The binder covers a stretch of its target, a DUF4268 domain-containing protein from Flavobacteriales, that runs from one face of a helix across strand residues and neighbouring loops. This surface mixes hydrophobic side chains, positive charges and exposed backbone.

Target sequence: MFSKEEKRELNIEFWNGFKQYMKSYKSSGLPRLNWLSYPTNLKHTYLRLHCDDKYCALFYDVQFKDKEIKALFWEQLQELKPLFTKQESFSSKWHQDFETEDGLHISRIEWVSHEWSLSRKKDWRKIYRFLKDRLIEFDAVYQEYKEILINLIK

Starting design, a 64-residue minibinder: KIVLDQNEQQDALAEAKDALDDAEDAVEELGYEPGYAAKVEAALREKLSIYFPQEDIDYHFENR

In silico complex, binder last:
């Protein structure tokens, strides 16, 4: 059982290790990318990493405040879905309406695995590989097609 | 030095991007003065400097 301070230190150590793990991997379209702070180049969209005791995940979140723009953007993203799913080695789930813990209604693509725990250091390399594979596969498709999305909402 | 965990870093950068995106929308759609978004960005950069090195802040806003 870890104290709160020990869990926080473990979390910091885990993500510092992931940052090092990712140093040899380059984006197909972004120079000098920090994979832990991925720029989507689109307002109100985010690529988020998650890992805790229960699961690890990659999320692509669409948070446009204008519901018509959000629906239009999601519709275009759905048309690109075969390009993402064709290249992925782990199945994504696509949610047009997802409610965050704060009550915000967003659209989300998620890649979630419950196989490993941040609390088990022997799992860390497997989690790093999982997150890396998700990032690399996402980046290859996203960087190729993001201009379609950018031009849609101009 | 205040050290953030990854969730806190991710949230801080996302909140900063969201605030700047809103400020730009306010200028473009609501008729706010043209310099408003630049003032918001300057304030956000100052706030983030407590937690992040300047190089990372520059990258974030240049590429967001």

The binder lays its first helix along this surface, while its C-terminal end meets the target's loops. All structures and binding effects here are computed predictions, with no experimental measurement behind them. Each round makes one replacement in the current lead, initially the starting design.

## Round 1: Asn7

Binder Asn7, in the first helix, only grazes target Leu49 and His50. What comes of changing asparagine 7 to leucine?

Result: Predicted affinity is much lower. Leucine settles against target Trp15, Leu36 and Leu49, but the binder shifts, its Asp5 losing target Arg8 and its Gln6 losing target Leu36. The new packing probably comes at the neighbours' expense.

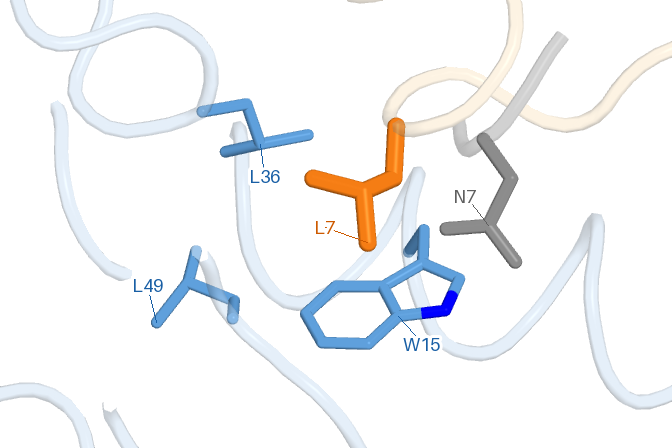
Asparagine 7 (gray) to leucine (orange), with target Trp15, Leu36 and Leu49 (blue) and the old binder laid onto the new pose. Dashes in these pictures mark polar contacts in a single prediction; the text goes by what most predictions agree on, which may be fewer bonds.

## Round 2: Asp22

Further along the helix, binder Asp22 forms a salt bridge with target Lys65. How does aspartate 22 to leucine fare?

Result: It is predicted to be neutral, and the lead stays. Leucine rests against Lys65, while binder Asp18 also loses its bridge to that lysine. Packing may offset the lost charge pairing.

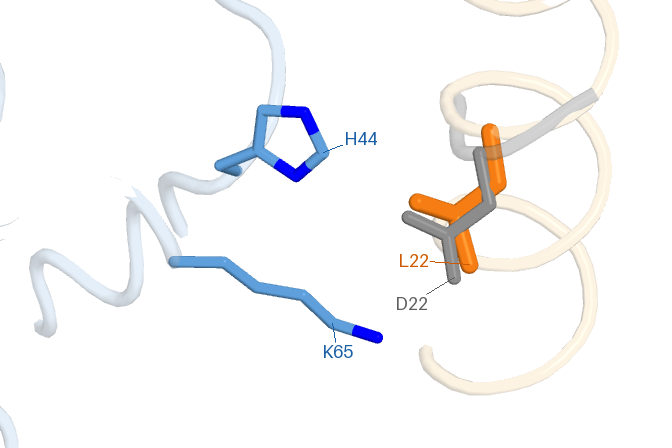
Aspartate 22 to leucine, beside target His44 and Lys65.

## Round 3: Gln10

Binder Gln10, in the first helix, lies against target Arg48 and hydrogen-bonds to the Leu49 backbone. What does glutamine 10 to tryptophan do?

Result: The design is far less likely to bind, by the model. No reliable binding arrangement emerges, perhaps because the bulky ring cannot reproduce glutamine's fit against the strand.

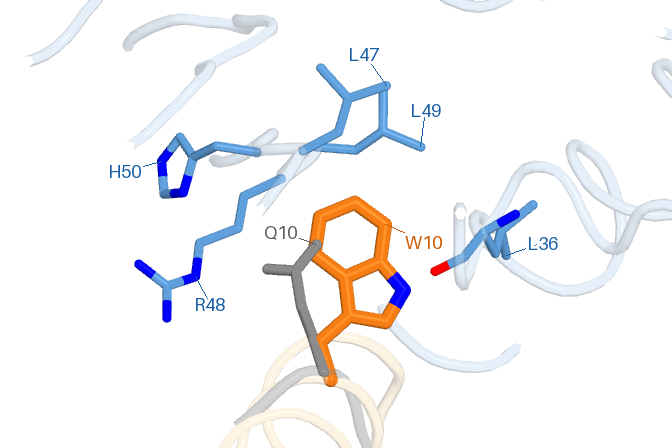
Glutamine 10 to tryptophan, near target Leu36, Arg48 and Leu49.

## Round 4: Leu4

In the binder's opening loop, Leu4 just brushes target Arg8. What follows from leucine 4 to glutamine?

Result: Predicted affinity is sharply lower, and the binder cannot be placed with confidence. So faint an original contact does not explain this.

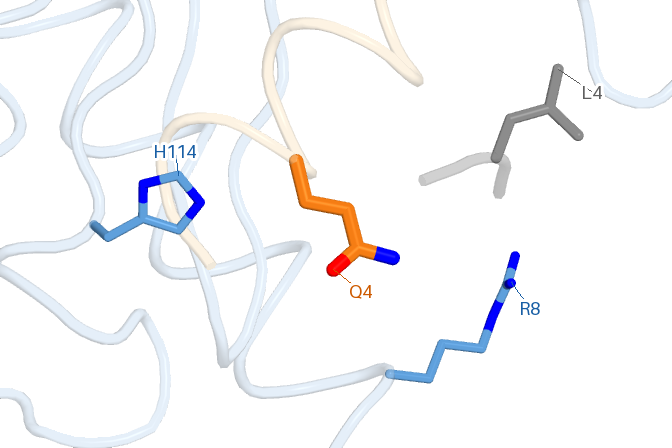
Leucine 4 to glutamine, overlaid on the earlier pose, with target Arg8 and His114.

## Round 5: Gln6

Early in the first helix, binder Gln6 rests on target Trp15 and Leu36 and hydrogen-bonds to the Leu36 backbone. How does glutamine 6 to serine compare?

Result: It is predicted to be strongly deleterious, leaving the binder's placement uncertain. Serine is probably too short to cover this hydrophobic patch.

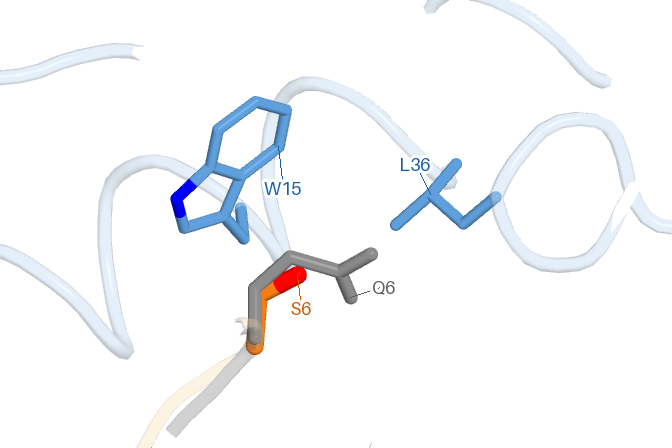
Glutamine 6 to serine, overlaid on the earlier pose, with target Trp15 and Leu36.

## Round 6: Gln10

Binder Gln10 reaches target Arg48 and the Leu49 backbone. What happens with glutamine 10 to asparagine, the same amide on a shorter chain?

Result: Predicted affinity is lower. Asparagine makes no lasting contact, and binder Asp5 loses its bridge to target Arg8. The amide apparently needs glutamine's reach.

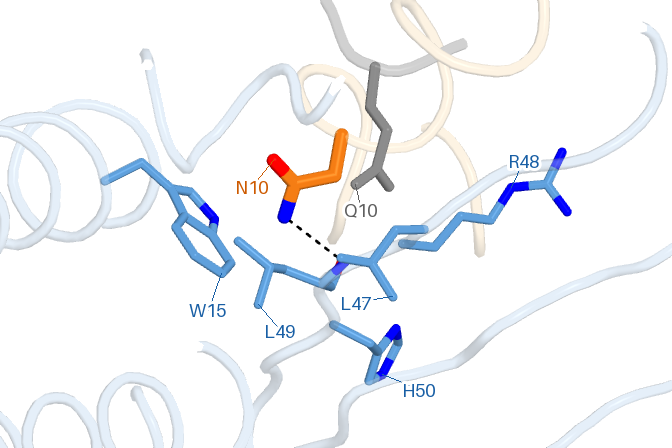
Glutamine 10 to asparagine, near target Trp15, Arg48 and Leu49.

## Round 7: Lys17

At mid-helix, binder Lys17 lies against target Tyr46 and hydrogen-bonds to Thr40 and the backbones of Leu42 and Thr45. What is the effect of lysine 17 to methionine?

Result: By the model, this variant is less likely to bind. Methionine only skims Tyr46. It has similar length but no amino group, so the missing hydrogen bonds are the likely cost.

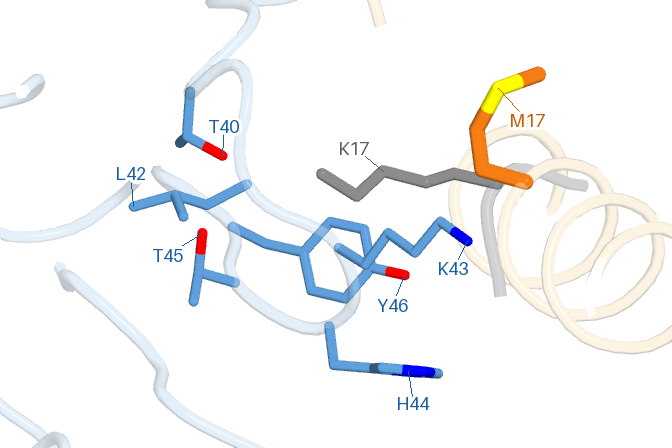
Lysine 17 to methionine, with target Thr40, Leu42, Thr45 and Tyr46.

## Round 8: Lys17

The lead still has Lys17, engaging target Thr40, Leu42, Thr45 and Tyr46. What about lysine 17 to valine?

Result: The replacement is predicted to be deleterious. Valine holds no stable contact, the binder shifts, and its Gln6 leaves target Trp15 and Leu36. As with methionine, losing lysine's polar tip is a plausible cause.

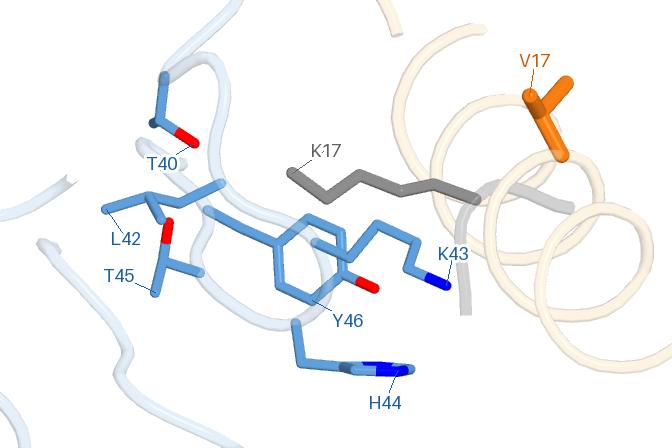
Lysine 17 to valine, with target Thr40, Leu42, Thr45 and Tyr46.

## Round 9: Glu24

Late in the first helix, binder Glu24 lies alongside target Lys43 and pairs with its charge. How does glutamate 24 to tryptophan turn out?

Result: Predicted affinity is far lower. Tryptophan finds no steady partner, and binder Lys17 loses its bonds to target Thr40 and Thr45. Removing the charge pair may loosen this whole region.

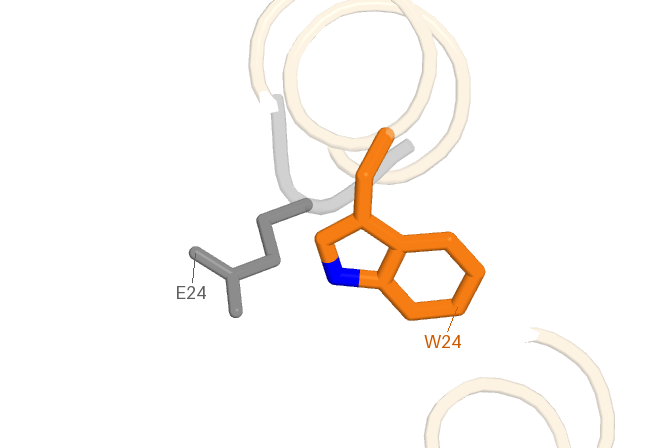
Glutamate 24 to tryptophan, with the old binder laid onto the new pose and no target residue near enough to draw.

## Round 10: Ala14

Binder Ala14, in the first helix, touches target Tyr46. What comes of alanine 14 to aspartate?

Result: Predicted affinity is higher, and this becomes the current lead. Aspartate keeps the Tyr46 contact and adds a salt bridge to target Arg48. Binder Gln6, Gln10 and Lys17 give up some hydrogen bonding, but the new charge pair probably outweighs that.

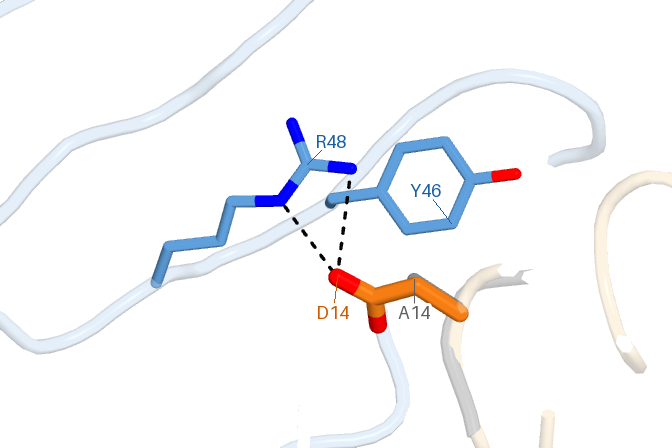
Alanine 14 to aspartate, beside target Tyr46 and Arg48.

## Round 11: Gln6

In the current lead, Gln6 still rests on target Trp15 and Leu36. What does glutamine 6 to phenylalanine do?

Result: The design is more likely to bind, by the model, so Phe6 joins Asp14 in the lead. The ring covers target Trp15, Leu36 and now Leu49, and the residue's backbone hydrogen-bonds to target Asn11. Binder Asp5 also gains contact with target Ile12. An aromatic ring likely buries this hydrophobic patch better than an amide does.

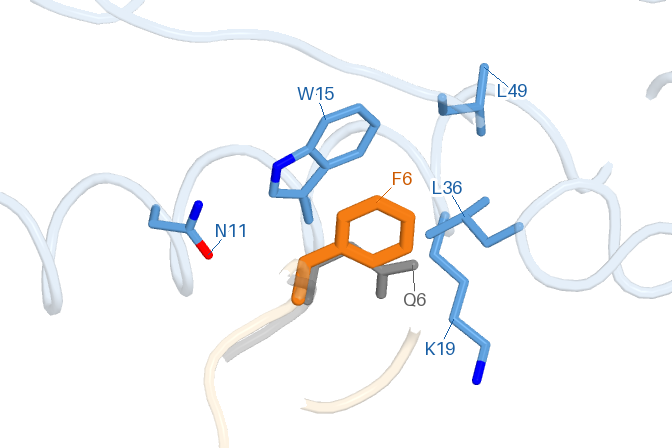
Glutamine 6 to phenylalanine, with target Asn11, Trp15, Leu36 and Leu49.

## Round 12: Glu28

Toward the first helix's far end, binder Glu28 forms a salt bridge with target Lys43. How does glutamate 28 to tryptophan fare?

Result: A strongly deleterious effect is predicted. Tryptophan makes no persistent contact, and binder Asp25 loses its hydrogen bond to target His44. Negative charge near Lys43 seems to matter more than bulk.

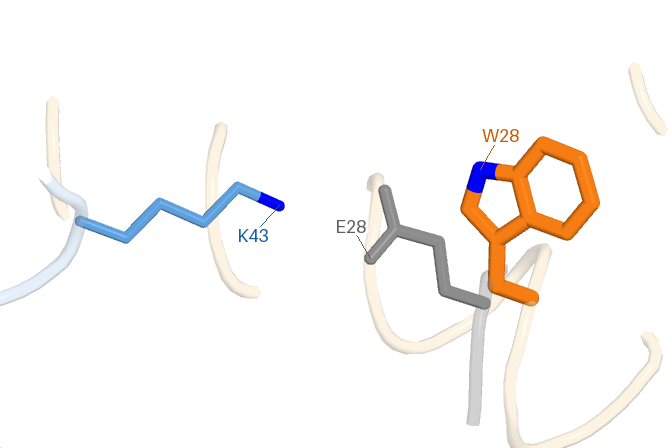
Glutamate 28 to tryptophan, with target Lys43.

## Round 13: Arg64

The binder's C-terminal Arg64 hydrogen-bonds to target Asn41, backbone to backbone. What follows from arginine 64 to glutamate?

Result: The model makes binding far less likely and gives no dependable placement. A backbone bond does not explain this, though adding negative charge to an already acidic binder might unsettle its tail.

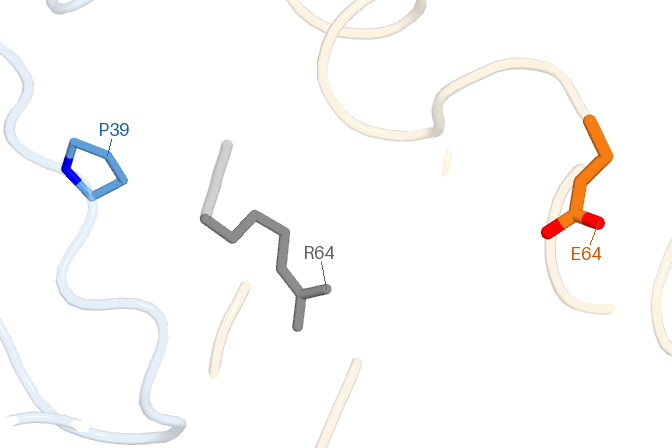
Arginine 64 to glutamate, overlaid on the earlier pose, with target Pro39.

## Round 14: Asp5

In the opening loop, binder Asp5 touches target Arg8, Asn11 and Ile12, forming a salt bridge with the arginine. What happens with aspartate 5 to threonine?

Result: Predicted affinity is about the same, so Asp5 stays. Threonine still lies against Arg8 and Asn11, suggesting that the salt bridge is dispensable in this lead.

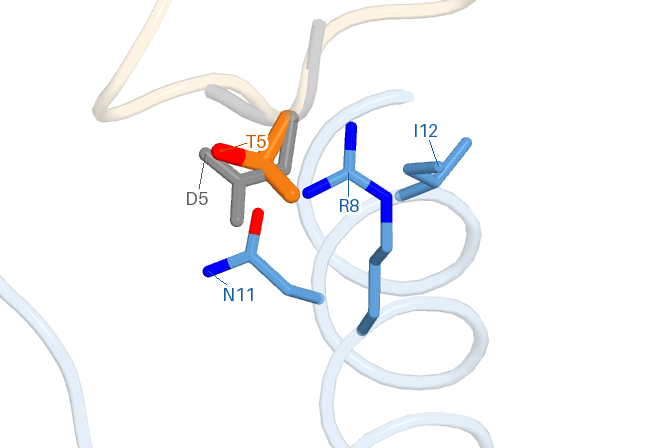
Aspartate 5 to threonine, with target Arg8, Asn11 and Ile12.

## Round 15: Phe6

Binder Phe6 covers target Trp15, Leu36 and Leu49, with its backbone bonded to Asn11. How does phenylalanine 6 to tyrosine compare?

Result: The replacement is predicted to be neutral, and Phe6 remains. Tyrosine keeps Trp15 and Leu36, trading the other contacts for a hydrogen bond to the Leu36 backbone. The shared aromatic ring is probably what counts.

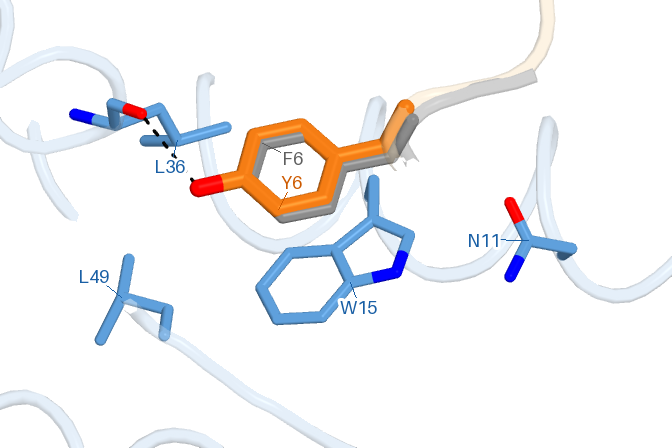
Phenylalanine 6 to tyrosine, with target Asn11, Trp15, Leu36 and Leu49.

## Round 16: Asp14

Binder Asp14 touches target Tyr46 and pairs with Arg48. What is the effect of aspartate 14 to tryptophan?

Result: Predicted affinity is lower. Tryptophan lies against target Ser37 and Tyr46, but the added packing apparently cannot repay the lost salt bridge.

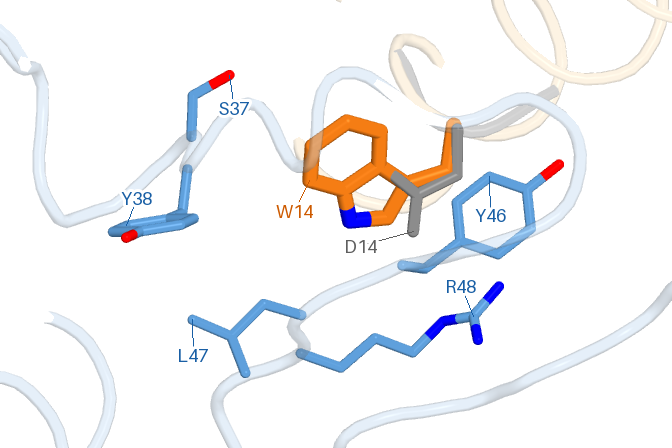
Aspartate 14 to tryptophan, near target Ser37, Tyr46 and Arg48.

## Round 17: Glu28

Binder Glu28 pairs with target Lys43. What about glutamate 28 to aspartate?

Result: By the model, binding is about as likely as before, and the lead keeps Glu28. Aspartate makes the same salt bridge. Taken with the tryptophan variant, this suggests that charge matters here more than exact length.

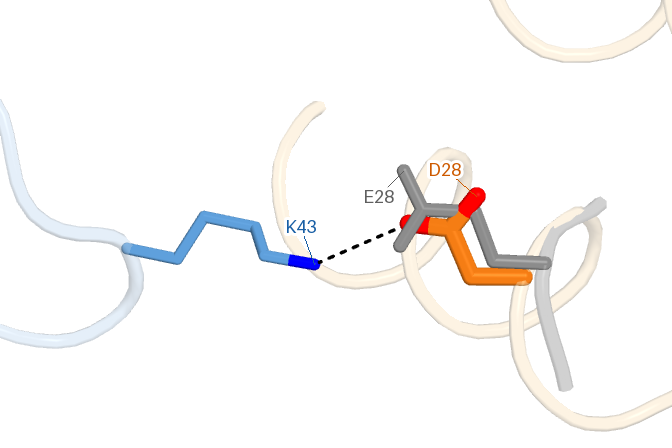
Glutamate 28 to aspartate, with target Lys43.

## Round 18: Leu4

Binder Leu4 now lightly brushes target Arg8 and Ile12. How does leucine 4 to tryptophan turn out?

Result: Predicted affinity is essentially unchanged, so Leu4 stays. Tryptophan touches the same residues just as lightly, while binder Asp5 loses its salt bridge. Given glutamine's outcome in an earlier lead, this position may prefer hydrophobic residues, though the contacts do not show why.

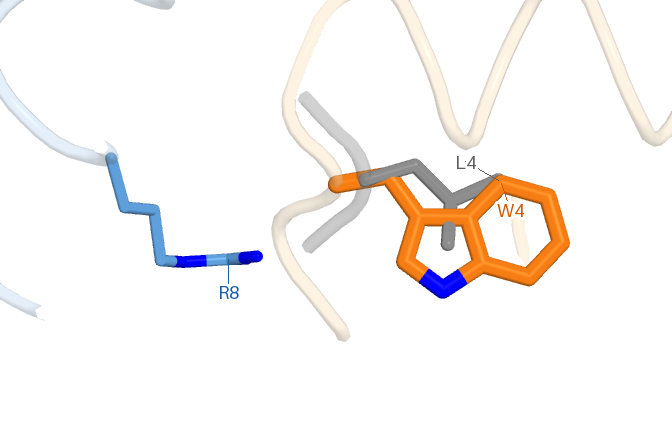
Leucine 4 to tryptophan, with target Arg8.

## Round 19: Arg64

Binder Arg64 meets target Asn41 through its backbone. What does arginine 64 to leucine do?

Result: It is predicted to be highly deleterious. Leucine scarcely reaches Asn41, and binder Asp5, Lys17 and Asp18 lose polar contacts. Both replacements at this position remove a positive charge, which may help position the tail, but the contacts leave that unresolved.

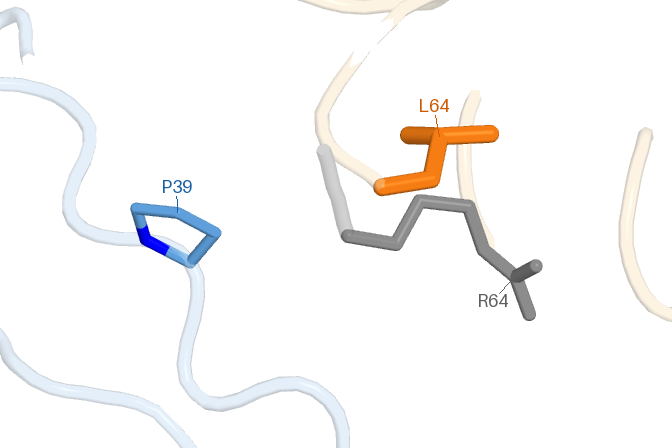
Arginine 64 to leucine, with target Pro39.

## What the target wants

The best design overall carries glutamine 6 to phenylalanine and alanine 14 to aspartate. Its predicted affinity is much higher than the starting design's, and its interface is modelled with confidence.

Final sequence: KIVLDFNEQQDALDEAKDALDDAEDAVEELGYEPGYAAKVEAALREKLSIYFPQEDIDYHFENR

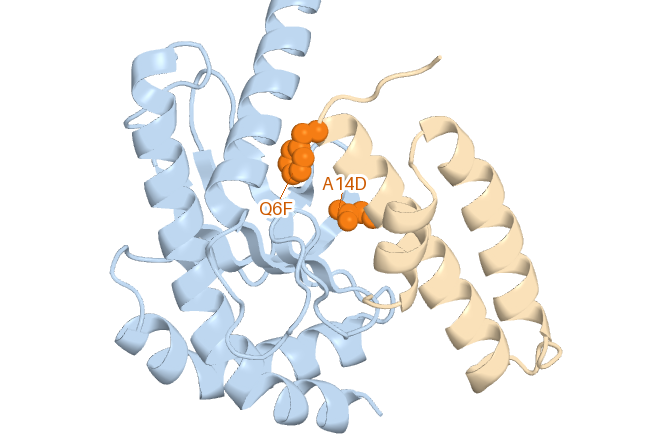
The whole final complex, with the target pale blue, the binder pale orange and the replaced side chains, Phe6 and Asp14, as orange spheres.

The predictions favor a helix with an aromatic anchor at one end and acidic residues toward the other. Binder position 6 suits phenylalanine or tyrosine, lying over target Trp15 and Leu36. Aspartate at 14 pairs with target Arg48, glutamate at 24 lies against target Lys43, and either acid at 28 pairs with that lysine.

Between the ends, the predictions favor long polar side chains that reach the target's backbone: glutamine at 10, whose bond to target Leu49 is present again in the final model, and lysine at 17, bonded to target Leu42. They also favor keeping arginine at 64 and a hydrophobic residue at 4, for less clear reasons. Binder positions 5 and 22 each tolerate the uncharged replacement tried.

By the model, the things to avoid are shortening the side chains at 6 or 10, making 17 nonpolar, placing leucine at 7, and putting tryptophan in place of the polar residues at 10, 14, 24 or 28.